How does a small protein grip the edge of a β-sheet, where backbone groups and charged side chains could just as well be satisfied by water? That is the problem posed by our target, a bacterial CHRD domain-containing protein, and we approach it with a 68-residue minibinder. All the structures and outcomes here are computed, with each effect judged from interface scores rather than measured in an experiment.

Here is the target: MKKTLLIAAMLTFGAGQALAAAHFFSADASVNSNGALVVSFDEAGVGNATVLESLTAQGTAVYACINHGGKNPSASNKTTVTGAVRADGTFPATKNGRVRGSLEAGPPDEGNFACPSGQDLIIACVRYTDVLLTDLTNGVSIVPTGTFSRNFFSIPGSCPN

And here is the starting binder: MIELYYRGPGYFFFRYRDPEGLWRVIQVPSPSASPEDLARAERIKARLEAYFAEHPDFEVLDLAPLLQ

Predicted structure:
Amino acid sequence: MKKTLLIAAMLTFGAGQALAAAHFFSADASVNSNGALVVSFDEAGVGNATVLESLTAQGTAVYACINHGGKNPSASNKTTVTGAVRADGTFPATKNGRVRGSLEAGPPDEGNFACPSGQDLIIACVRYTDVLLTDLTNGVSIVPTGTFSRNFFSIPGSCPN
Amino acid sequence: MIELYYRGPGYFFFRYRDPEGLWRVIQVPSPSASPEDLARAERIKARLEAYFAEHPDFEVLDLAPLLQ
């Protein structure tokens, strides 16, 4: 008997890998007004269980000080922070084994950087790299697409206009 | 210690320190922050606090059953 007939019999059980195989349809990245990375996702094949999703990235944020009511932060009163960011979350599946949601991670904390009296701390810009969304329950991942940076204020040499 | 907040629409956030001393966030979906939703979130916070006290080296997968 040819090996092809055995392969055809396996196809008779219809996409068996799709019955229990989790997979992402999409993951779309953006940066919100607080400078956090937001990933919205659409996943199928998770069954009827709640899934644990994890968003990881490296974040770089430029923090600066601005006078009350000012429009331009000081180029010399700033700090750049780089660090890992992570968010995890639980998401119940619908009856069709579909899960949709979003995770918000970062920005990296400004640490000990502080502004003098009369000035406000602001985030001037932020960037995210190595962005990965992982379904920890089912062991699958996706590299999100979309927007991974945002500029709130211009600082020459640090934050583009 | 766990900081609990709601960022609407959609999620309660549990900000915590992981075993390596880094700040992390867990999100739990909630369509609102009604008194019933807040009570549920406070129960989750209490379960997480009790678990952290007993398991200082936890992994995030260990937390998943506590988030109901």

In the starting model, the binder's third strand pairs with the target strand carrying D88 and T90. Its first two strands reach toward the target's F91, S102 and E104, and its second helix rests against the target's L52 and L136. Each trial makes a mutation in the best design so far, which we call the template.

We begin with Y11R, in the binder's second strand, and the result is far inferior by the score. The tyrosine lies against the target's F91 and hydrogen-bonds to the backbone of its S102. With arginine, the model cannot place the binder reliably. Presumably a flexible, charged chain is a poor substitute for a rigid ring with a hydroxyl at its tip. We keep the tyrosine.

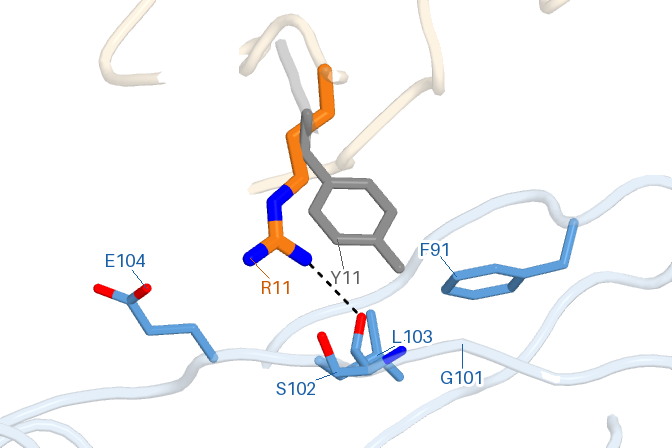
Y11R is shown with the old side chain in gray, the new one in orange, and target residues, including F91 and S102, in blue. The close-ups each come from a single predicted structure, whose polar contacts are dashed; the text counts only contacts that most of the models share.

F13H, two residues along, is expected to enhance affinity. Both rings rest against the target's E104, but a polar imidazole is plausibly a better neighbor for a carboxylate than a phenyl ring is. The gain comes even though the binder's R24 now lies near a like charge, the target's R86. This design becomes the template.

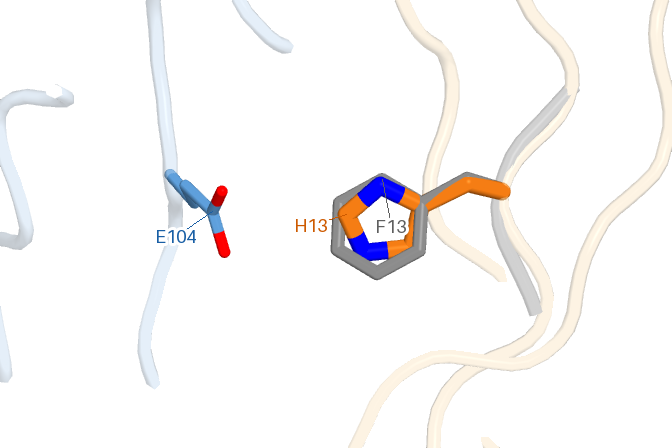
F13H is shown beside the target's E104.

With I26Q, in the third strand, the modelled interface deteriorates. Isoleucine only grazes the target's D88, whereas glutamine settles against it, and the binder's R24 gains a salt bridge to the same aspartate. These added contacts do not explain the result, though isoleucine's preference for β-strands may matter. The template stands.

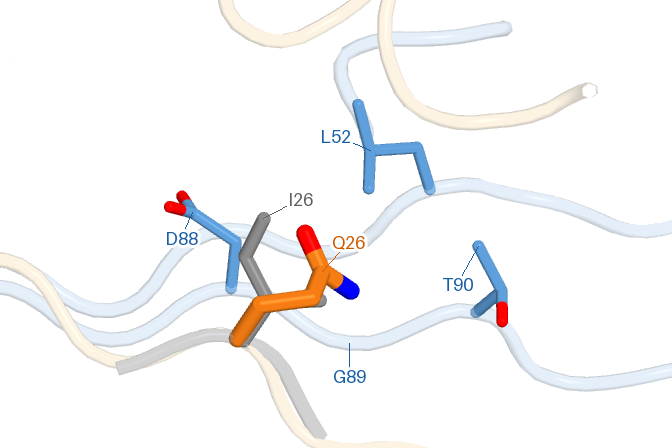
I26Q appears with the target's L52, D88, G89 and T90.

Next door, Q27R makes the design much less likely to bind, by the model. The glutamine's backbone pairs with the target's D88 and T90, while its side chain hydrogen-bonds to the target backbone at S102 and E104 and lies against L103. The arginine variant has no dependable docked position. An amide both donates and accepts hydrogen bonds, and the longer guanidinium side chain, only a donor, probably cannot take its place. Glutamine stays.

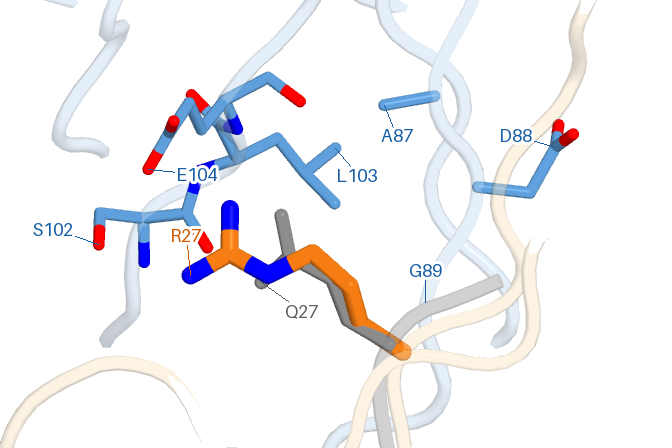
The Q27R variant is laid onto the earlier design's pose, near the target's D88, S102, L103 and E104.

In the first strand, R7M is expected to reduce affinity sharply. Arginine forms a salt bridge with the target's E104, while methionine finds no lasting partner, and the binder's Y11 also loses its hydrogen bond to the target's S102. Methionine is long and flexible too, so the missing charge is the likely cause. We retain arginine.

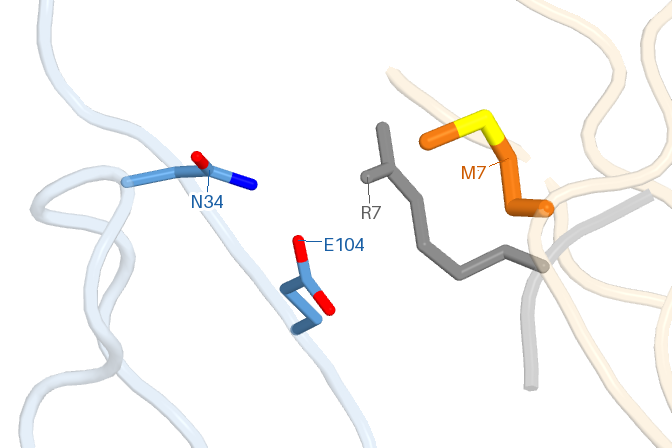
R7M is drawn with the target's N34 and E104.

R15N, in the second strand, is inferior by the score. The arginine only brushes the target's D109, and asparagine makes no persistent contact. Opposite charges attract without close packing, which may explain why so light a touch matters. The mutation is dropped.

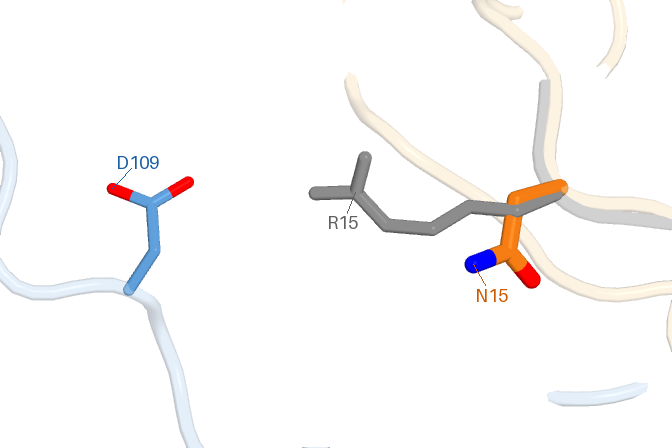
R15N is shown near the target's D109.

We return to the binder's position 11 with Y11L, and the modelled interface deteriorates badly. Leucine merely skims the target's S102, giving up both the hydrogen bond there and the packing against the target's F91. Taken with Y11R, this suggests that neither charge nor plain hydrophobicity replaces tyrosine, although we cannot separate the ring's contribution from the hydroxyl's. The template is unchanged.

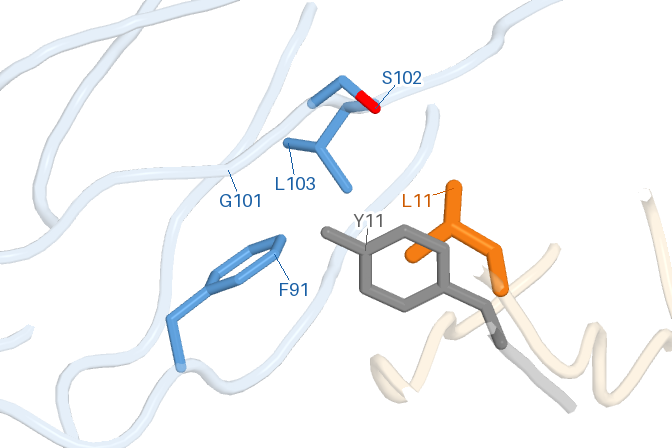
Y11L appears among the target's F91, G101, S102 and L103.

V28R, in the third strand, leaves the score about where it was. Valine has only a glancing contact with the target's T90, and arginine has no consistent one. The binder docks differently, however, so we should hesitate to call this position freely replaceable. We stay with valine.

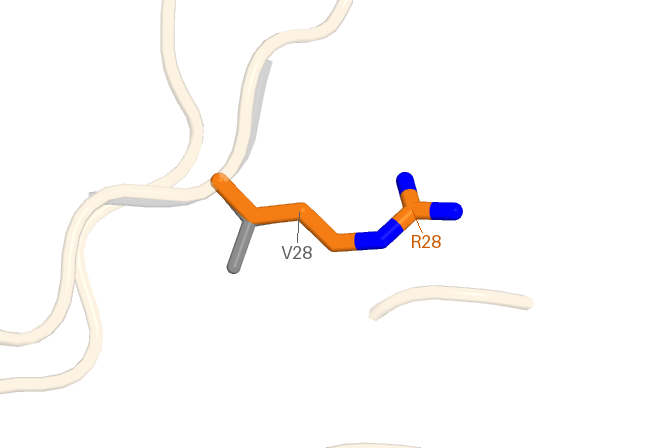
V28R is shown with the old binder laid onto the new pose and no target residue close enough to draw.

On the same strand, V25A is far inferior by the score. Backbone pairing with the target's D88 survives and even extends to its R86, but the binder's H13 no longer rests against the target's E104. Backbone hydrogen bonds alone are apparently not enough. Perhaps the β-branched valine steadies the strand, and the sheet around it, in a way alanine cannot. Valine remains.

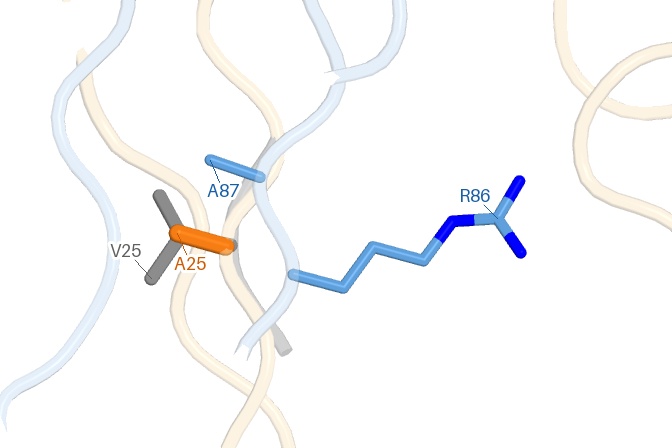
V25A is drawn beside the target's R86 and A87.

Moving to the second helix, V60R is expected to reduce affinity greatly. Valine nestles against the target's L52 and D88. Arginine might seem a natural partner for that aspartate, yet it holds on to neither residue. The binder shifts, its Y11 loses the hydrogen bond to the target's S102, and its L67 leaves the target's T90. The spot probably has little room for a long, charged chain, and we discard the mutation.

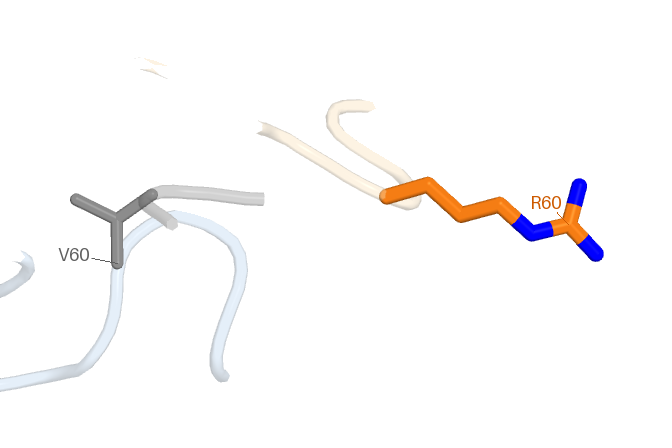
V60R is shown with the old binder superimposed on the new pose, where no target residue is near enough to appear.

V60L, at the same position, yields a design that is less likely to bind, by the model. Leucine keeps valine's contacts with the target's L52 and D88, so the contacts offer no clear explanation. The compact valine may simply fit better, and it stays in the template.

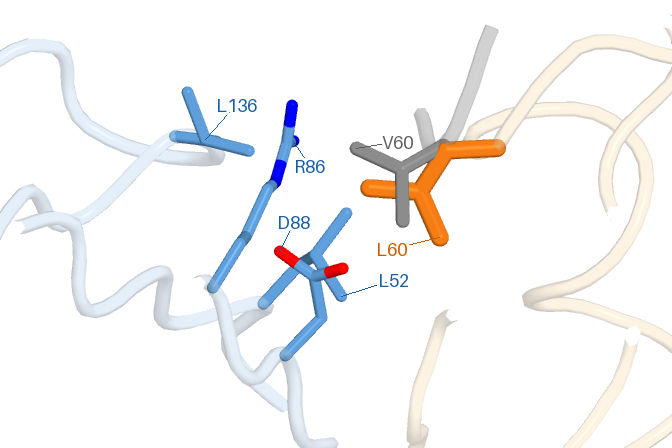
V60L appears with the target's L52, R86, D88 and L136.

Back in the third strand, W23R is superior by the score. Tryptophan hardly reaches the target's D109, whereas arginine lies against it and forms a salt bridge. The binder's R24 also gains a salt bridge, with the target's D88. The likely lesson is that this acidic target loop is better served by a positive charge than by a large aromatic ring. The template now carries F13H/W23R.

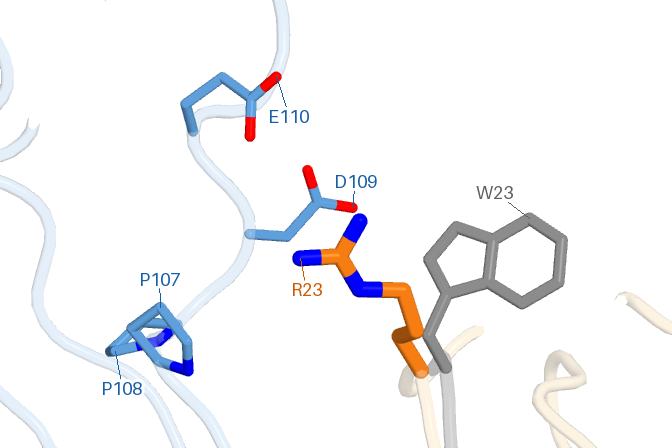
W23R is shown with the target's P107, P108, D109 and E110.

With Q27D, the modelled interface deteriorates severely. Aspartate preserves the backbone pairing with the target's D88 and T90 and still touches L103, but the hydrogen bonds to the target's S102 and E104 disappear. The binder's H13 also loses contact with that glutamate, and its V25 unpairs from the target's R86. Aspartate is shorter than glutamine, lacks a side-chain donor and brings negative charge to an acidic neighborhood. Together with Q27R, this points to a need for glutamine's particular reach and neutral amide, so we keep it.

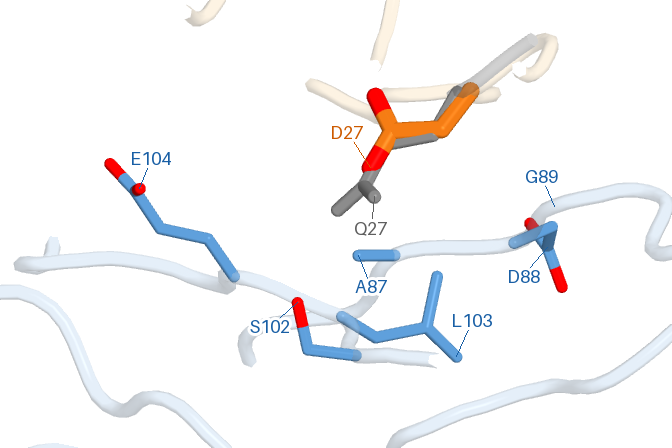
Q27D is drawn among the target's D88, S102, L103 and E104.

V60L comes up again, now on the F13H/W23R template, and predicted affinity is essentially unchanged. Leucine again meets the target's L52 and D88. The binder's P29 picks up the target's P92, while its L61 and L67 let go of the target's L52 and T90, respectively, so gains and losses may cancel. A mutation's effect can depend on its background, but leucine beats valine in neither case and is not adopted.

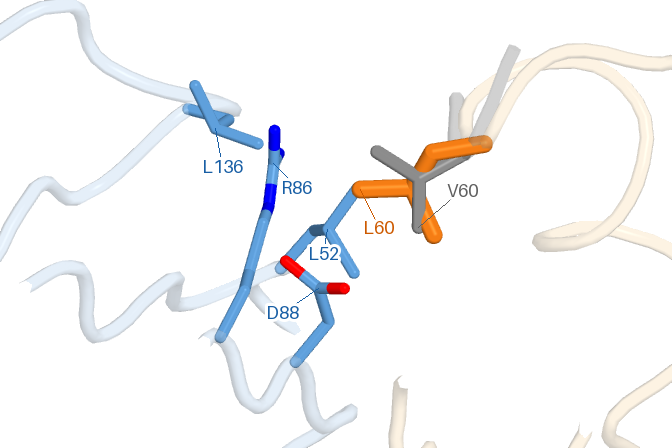
V60L is shown in the F13H/W23R background with the target's L52, R86, D88 and L136.

Y16I, in the second strand, is far inferior by the score. Tyrosine makes only slight contact with the target's D88, and isoleucine makes no stable one, but the effects spread. The binder's R15 and L22 gain contacts around the target's G106, while its Y11 loses the hydrogen bond to the target's S102 and its V60 leaves the target's L52 and D88. This tyrosine may brace the binder so that sheet and helix engage together. It stays.

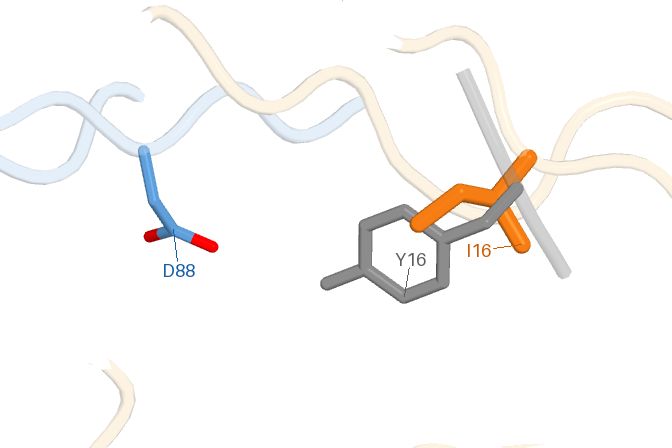
Y16I appears near the target's D88.

V25Y is expected to reduce affinity. Backbone pairing with the target's R86 and D88 holds, and the ring adds packing against its A87. But the binder's Y11 trades its contacts with the target's F91 and S102 for a hydrogen bond to E104. Both a smaller and a larger residue at position 25 thus disturb contacts on the neighboring binder strand, suggesting that valine's shape helps seat the sheet. The template keeps it.

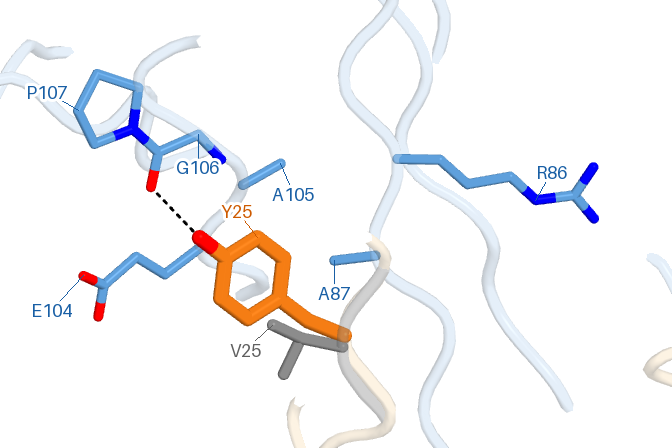
V25Y is drawn with target residues including R86, A87 and E104.

In the second helix, L61E makes the design more likely to bind, by the model. Leucine sits against the target's L52, while glutamate only grazes that residue and the target's L136. Elsewhere, the binder's A64 comes to rest on L52, and its R23 gains a salt bridge with the target's E110. The glutamate's own contacts do not account for the gain, which may come from a subtle reseating of the binder. We carry the mutation forward.

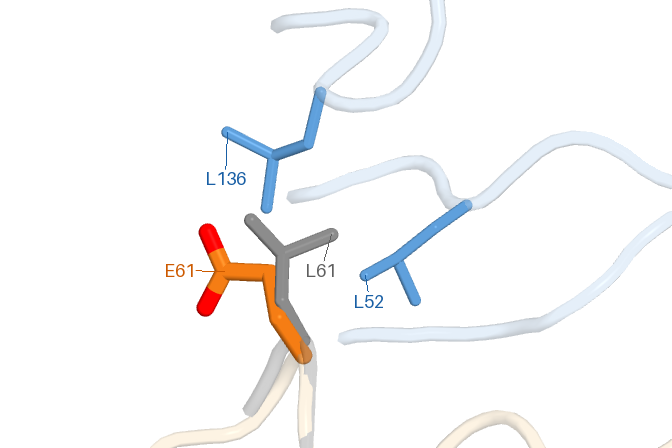
L61E is shown with the target's L52 and L136.

The best design is therefore F13H/W23R/L61E, far superior to the start by the score and with a confidently predicted interface.

Here is its sequence: MIELYYRGPGYFHFRYRDPEGLRRVIQVPSPSASPEDLARAERIKARLEAYFAEHPDFEVEDLAPLLQ

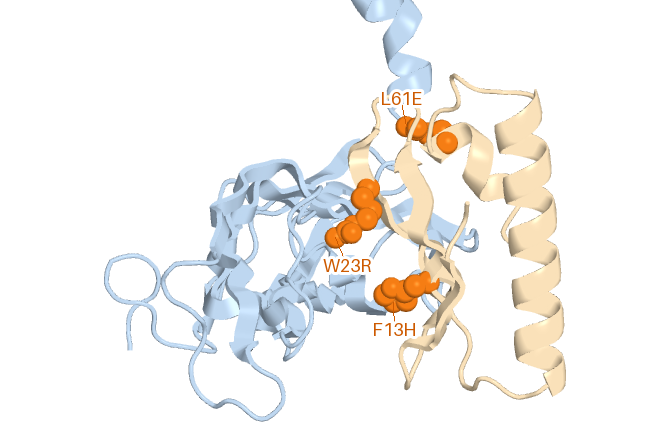
The whole final complex is shown with the target in pale blue, the binder in pale orange and the side chains of F13H/W23R/L61E as orange spheres.

So what does this target want from a binder? The predictions favor a strand that pairs, through V25 and Q27, with the target's R86, D88 and T90, with valine's compact shape at 25 and glutamine's amide reaching the target backbone at S102 and E104. They favor tyrosine at binder position 11 against the target's F91, and arginine at 7 with histidine at 13 around the target's E104. Toward the target's acidic D109 and E110, they favor positive charge, supplied by the binder's R23 and supported by its R17 and probably R15. On the binder's helix, small nonpolar V60 and A64 meet the target's D88 and L52, while position 61 does better with glutamate than leucine.

The predictions argue against putting charge at binder positions 11, 27 or 60, removing it from 7 or 15, and shrinking or enlarging the valine at 25. They also counsel care with the binder's Y16 and I26, where even light contact with the target does not make a side chain dispensable.